# Tuning a nanobody against a Bacillaceae phosphohexomutase

The starting design was a 125-residue nanobody set against the strands and loops of a phosphohexomutase from Bacillaceae, possibly just one domain of the enzyme.

Target sequence: MYKWDVKGKAVFSFNEQYLLLSVIKGDGILVHSGEQYSLKKGTHLIIPVGLGEFEVDGDCELMVVSHP

Starting nanobody: DVQLVESGGGLVQPGGSLRLSCAASGRTFSSNNMGWFRQAPGKAREFVVAITSGGNTQDAVSLEGRFTISRDNAKNTVYLQINSLRPEDTAVYYCASSSRDGFGYLYDEDYYDYWGQGTLVTVSS

Every structure and outcome here came from computation, and nothing was measured in an assay. Residues are numbered sequentially along each chain, not by an antibody scheme.

The nanobody's T57 and D59 in CDR2, plus framework V61, made backbone hydrogen bonds to the target's D5, K3 and M1, much like neighboring strands in a sheet. In CDR3, F103 lay against target A10, V11 and F12, and Y105 reached target F14 and L19. Y107 and framework F47 both met target Y2.

Each round applied swaps to the incumbent, the best design so far. Swaps always name nanobody residues.

## Round 1: T57I+G104A+Y105M

T57 paired with target D5 through its backbone, and G104 grazed target F14. Y105 rested on target F14 and L19 and hydrogen-bonded to the backbone of Q17.

With these swaps, predicted affinity was maintained, and the incumbent stayed. I57 kept the backbone bond, A104 brushed target F12, and M105 only skimmed target N15. Losing the tyrosine's contacts at no net cost suggested they were dispensable.

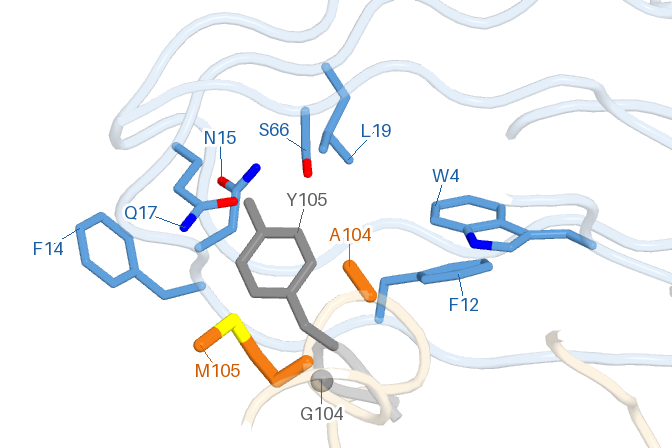
Y105M and G104A near target F12, F14, N15, Q17 and L19, with old side chains gray, new ones orange and target residues blue. Here and below, any dashes link polar atoms that lie close in one sampled model; a bond that most other predictions lack is treated as absent in the text.

## Round 2: N56E+T57Y+Y107W

N56 sat against target V6 and A10 and hydrogen-bonded to the K7 and K9 backbone. T57 paired with target D5, while Y107 touched target Y2 and hydrogen-bonded to S66.

The trio was likely a major setback and was dropped. No reliable bound structure emerged. All three side chains grew, so crowding was plausible, but no single swap could be blamed.

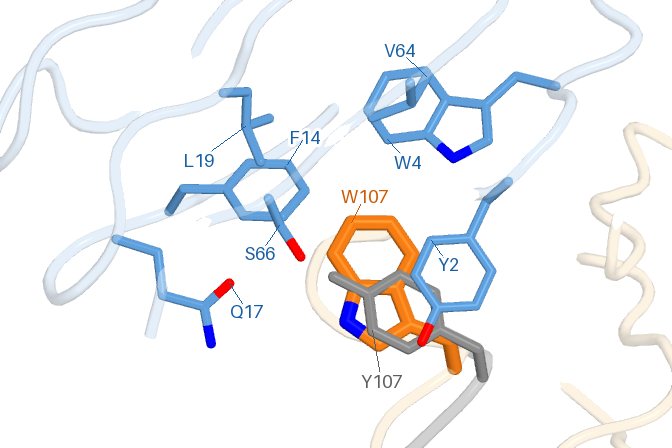
Y107W with target Y2, W4, V64 and S66.

## Round 3: Q58M+Y105L+D108P

Q58 leaned on target W4 and hydrogen-bonded to it. Y105 covered target F14 and L19, and D108 had no lasting contact.

With this set aboard, affinity was expected to hold steady, so the incumbent remained. M58 touched target Y2 and W4, L105 kept F14 and L19, and P108 stayed clear. The nanobody's A60 also reached Y2. Added nonpolar contact may have offset the lost hydrogen bonds.

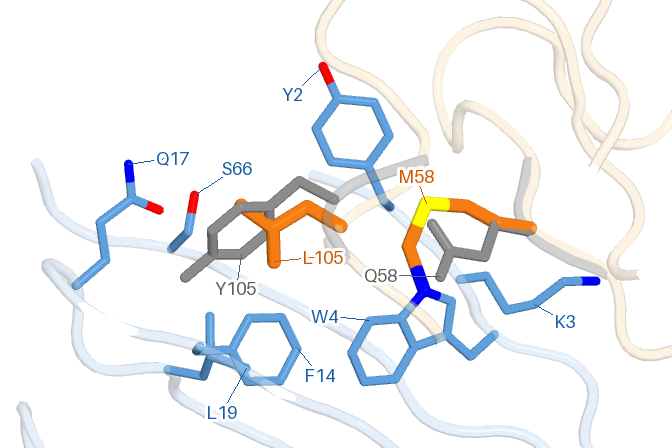
Y105L and Q58M with target Y2, W4, F14 and L19.

## Round 4: Q58R+F103L+Y107F

Q58 engaged target W4, and Y107 met target Y2 and S66. F103 covered target A10, V11 and F12, with backbone bonds to V11 and S13.

The prediction marked this set as strongly affinity-reducing, and it was discarded. The nanobody had no convincing placement. A charged arginine beside target W4 was one suspect and the missing hydroxyl at 107 another, but the round could not separate the swaps.

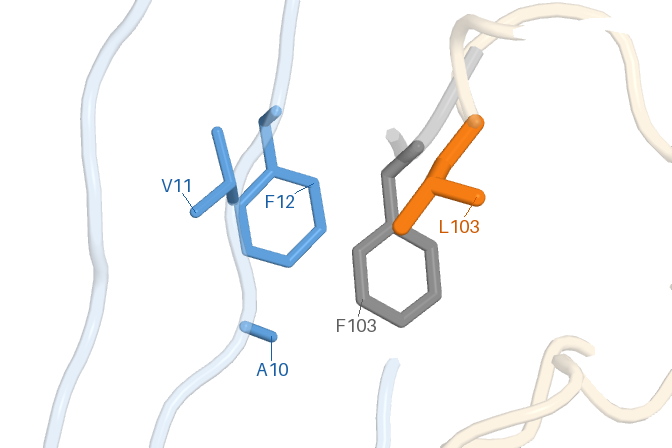
F103L with target A10, V11 and F12.

## Round 5: F103H

This swap changed only the CDR3 ring lying across target A10, V11 and F12.

Computed affinity came in about level, leaving the incumbent in place. H103 still touched A10 and F12 and kept the backbone bond to V11. The bond to target S13 went, as did the one from the nanobody's Q58 to target W4. Apparently this site could accept a smaller, more polar ring.

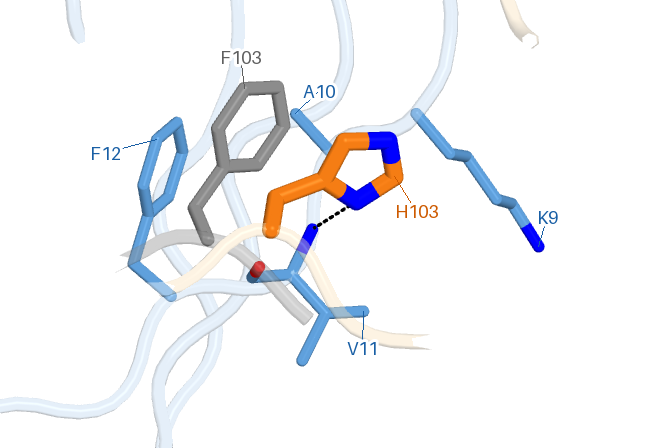
F103H with target K9, A10, V11 and F12.

## Round 6: Y107D

Y107, in CDR3, lay against target Y2 and hydrogen-bonded to S66.

Y107D was likely a wash and was not kept. The aspartate touched Y2 and hydrogen-bonded to it, and the nanobody's Q58 reached Y2 too. Meanwhile D59 lost its salt bridge to target K3, and Y105 left target F14. An aromatic ring at 107 thus seemed optional, perhaps because a polar replacement could still engage Y2.

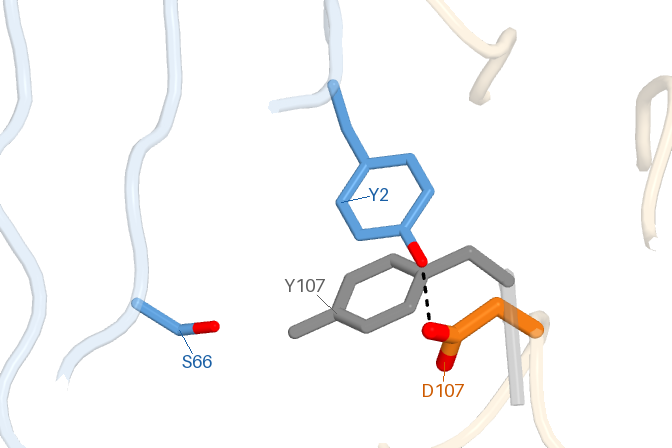
Y107D with target Y2 and S66.

## Round 7: N56R+T57M+Y105Q

N56 bonded to the backbone of target K7 and K9, T57 paired with target D5, and Y105 rested on target F14 and L19.

A nanobody carrying these swaps was predicted to lose much of its affinity, so the incumbent stood. The complex could not be modelled with confidence. As in round 2, a long charged residue had replaced N56, hinting at limited room there, though position 57 had also changed both times.

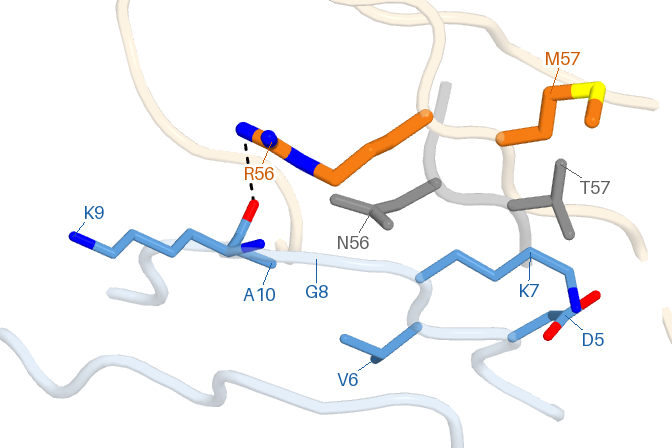
N56R and T57M with target D5, V6, K7, K9 and A10.

## Round 8: S30G+Q58F+F103L

S30, in CDR1, made no persistent contact. Q58 touched and hydrogen-bonded to target W4, and F103 spanned target A10 through F12.

The set was classed as affinity-enhancing in the prediction and became the incumbent. F58 settled against target W4 and F12, while L103 kept the A10 to F12 contacts and G30 stayed away. Y105 gained packing against target Q17, and the D59 salt bridge disappeared.

A phenyl ring between two target aromatics was an appealing explanation, though no swap was isolated. The result also suggested that F103L alone had not sunk round 4.

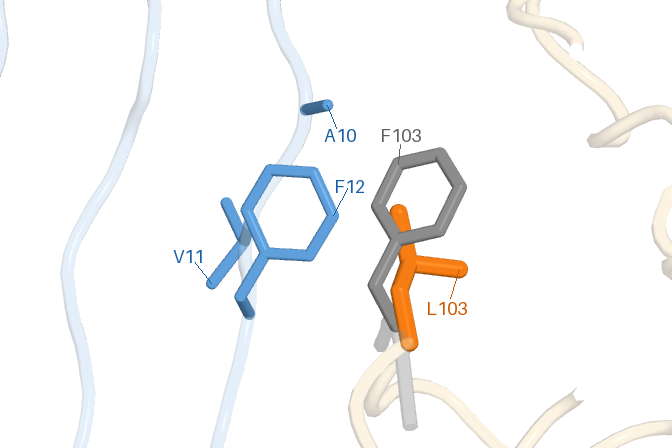
F103L beside target A10, V11 and F12.

## Round 9: N56S

In the new incumbent, N56 touched target V6 and hydrogen-bonded to the K7 and K9 backbone.

Predicted affinity improved, and S56 was carried forward. Serine kept the V6 contact and the K7 bond but gave up K9. With nothing added, the contacts did not explain the gain. A shorter polar side chain may simply have fitted this spot with less strain.

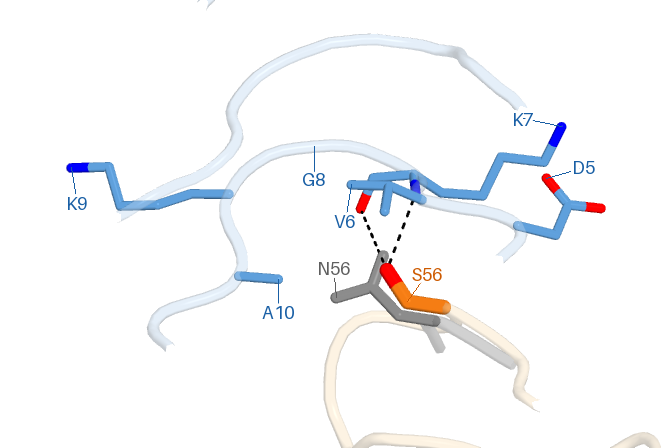
N56S with target V6, K7, G8 and K9.

## Round 10: G55Q+L103I+Y107H

G55 skimmed target K7, and L103 covered target A10 through F12. Y107 lay against target Y2 and by now hydrogen-bonded to W4.

The combination was likely a large step back and was set aside. Q55 still only grazed K7, I103 lost its packing against V11, and H107 lost the W4 bond. The nanobody's Y105 also let go of target E16 and Q17. Together, these losses suggested a loosened CDR3.

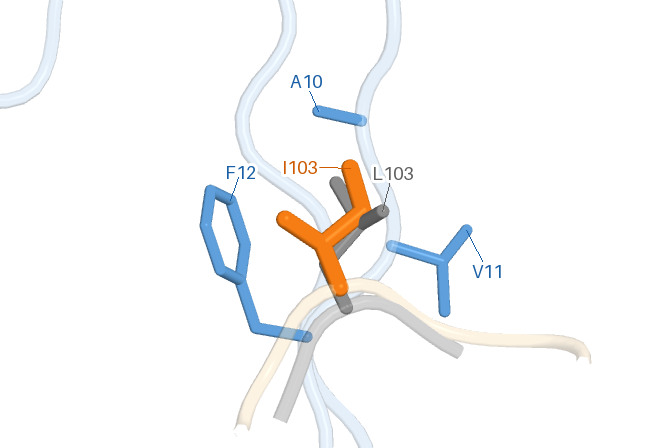
L103I with target A10, V11 and F12.

## Round 11: G54Q+T57R+G104I

G54 brushed target K7, T57 paired with target D5, and G104 lightly touched target S13 and F14.

With these swaps, affinity was expected to fall, and the incumbent held. Q54 grazed target K7 and K9, and R57 kept the backbone bond. I104 pressed against target W4, F14 and L19, but Y105 lost its packing against F14 and Q17. Isoleucine may have displaced its neighbor, or losing two glycines may have strained the loops.

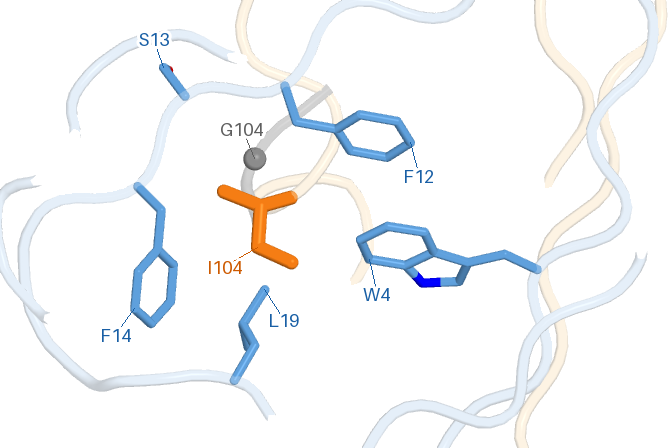
G104I with target W4, S13, F14 and L19.

## Round 12: G102P+Y105R+D108Q

G102 only skimmed target V11. Y105 rested on target F14 and Q17 and bonded to the N15 and E16 backbone. D108 had no regular partner.

The modelled verdict was affinity-enhancing, and this became the incumbent. P102 nestled against target V11, F12, S13 and E53. Neither R105 nor Q108 held a contact, and L103 stopped packing against target A10 and V11. Proline was the likeliest contributor, since its ring adds surface and stiffens a loop, but it was not tested alone.

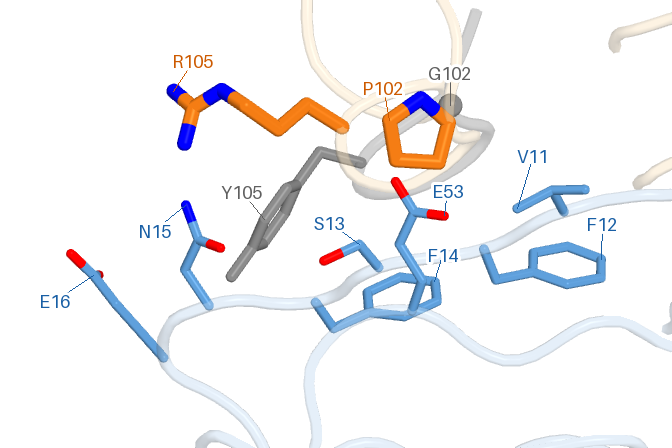
G102P and Y105R with target V11, F12, S13, F14 and E53.

## Round 13: P102G+L103F+Y107G

P102 sat against target V11 through S13 and E53. L103 touched target F12 and paired with the V11 and S13 backbone, while Y107 engaged target Y2 and W4.

Computed affinity worsened sharply, so the incumbent stayed. G102 and G107 merely brushed V11 and Y2, respectively. F103 reached target A10 but lacked the S13 bond, and the nanobody's A60 lost Y2. The two glycines probably removed both packing and rigidity.

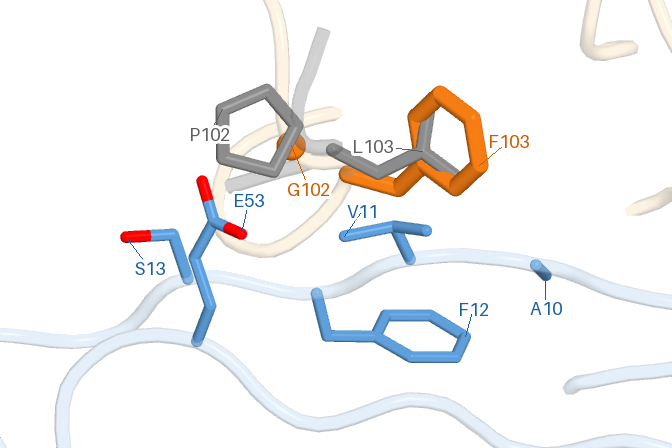
L103F and P102G with target A10, V11, F12, S13 and E53.

## Round 14: S56I+L103I+Y107L

S56 touched target V6 and bonded to the K7 backbone. L103 lay against target F12, and Y107 met target Y2 and W4.

These swaps were likely a severe setback and were not adopted. No trustworthy binding arrangement appeared. Hydrocarbon side chains at 56 and 107 could not have supplied the old hydroxyls' hydrogen bonds, which may have mattered, though L103I had also featured in round 10's decline.

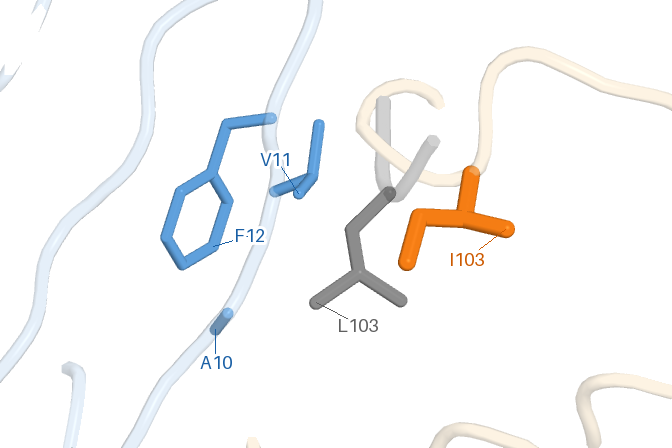
L103I beside target A10, V11 and F12.

## Round 15: S56W+G104Y+Y107M

S56 sat by target V6 and K7, G104 grazed target S13 and F14, and Y107 engaged target Y2 and W4.

Carrying this trio was predicted to lower affinity steeply, and the incumbent remained. The nanobody's position on the target was left uncertain. Large rings had replaced two very small residues, making clashes a reasonable guess.

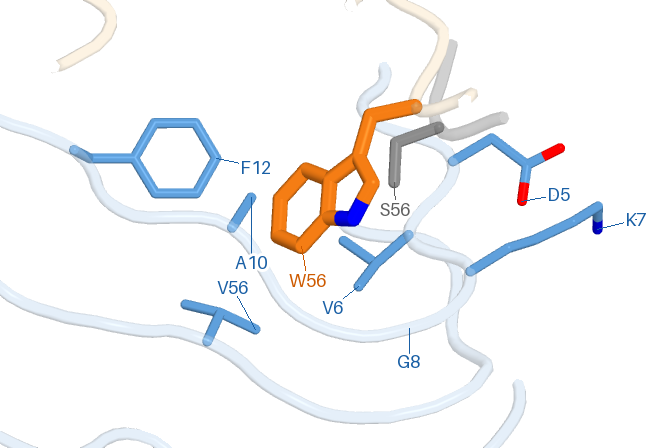
S56W with target V6, K7, A10, F12 and V56.

## Round 16: F58M+P102G+L103F

F58 touched target W4 and F12. P102 lay against target V11 through S13 and E53, and L103 touched F12.

The prediction labelled this set strongly affinity-reducing, and it was rejected. M58 met target Y2 and W4 but not F12, G102 kept only glancing contacts, and F103 touched target W4, A10 and F12. The nanobody's S56 lost target V6, and Y107 lost its W4 bond. As in round 13, undoing P102 and L103 together accompanied a large drop, supporting the value of that pair.

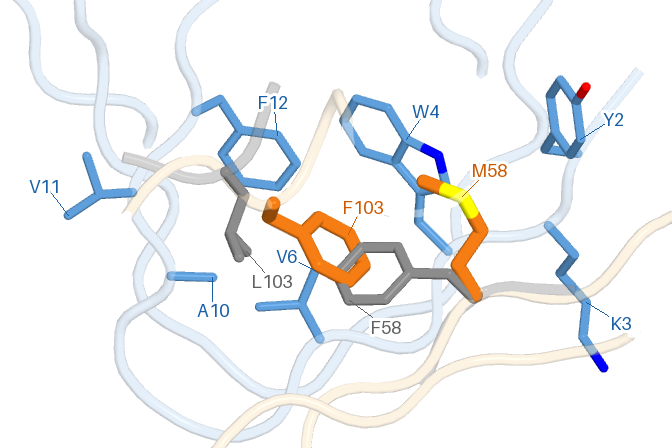
L103F and F58M with target Y2, W4, A10, V11 and F12.

## What this target wants from a binder

The best design came from round 12 and carried S30G+N56S+Q58F+G102P+F103L+Y105R+D108Q. Its predicted binding was far better than the start's, with a confidently modelled interface.

Final nanobody: DVQLVESGGGLVQPGGSLRLSCAASGRTFGSNNMGWFRQAPGKAREFVVAITSGGSTFDAVSLEGRFTISRDNAKNTVYLQINSLRPEDTAVYYCASSSRDPLGRLYQEDYYDYWGQGTLVTVSS

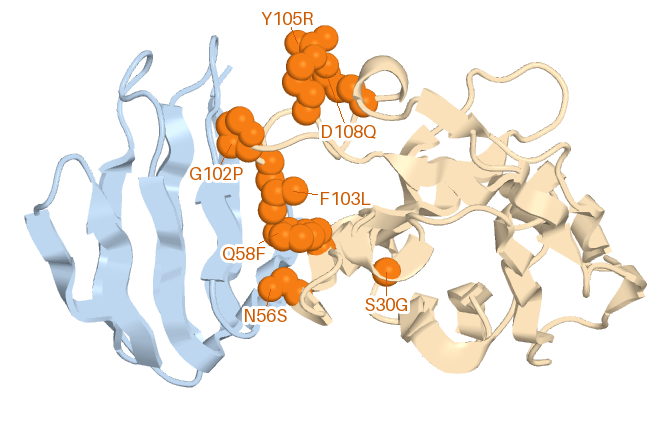
The final complex, with the target pale blue, the nanobody pale orange and side chains that differ from the start as orange spheres.

The predictions favored keeping the backbone pairing of nanobody positions 57, 59 and 61 with target D5, K3 and M1, alongside F47, A60 and Y107 around target Y2. They favored a small polar serine at 56, the only gain traced to a single swap. Within combinations, they favored phenylalanine at 58 against target W4 and F12, and proline followed by leucine at 102 and 103 along target V11 to S13.

Tyrosine at 107 remained a sound choice, though aspartate was tolerated in the starting design. Position 105's contacts and the D59 salt bridge appeared expendable.

The predictions disfavored sets with larger residues at 56, bulk at 104, isoleucine at 103, nonpolar replacements or glycine at 107, or a return to glycine at 102. Those warnings all came from combined swaps, so each is a suspicion about the individual residue.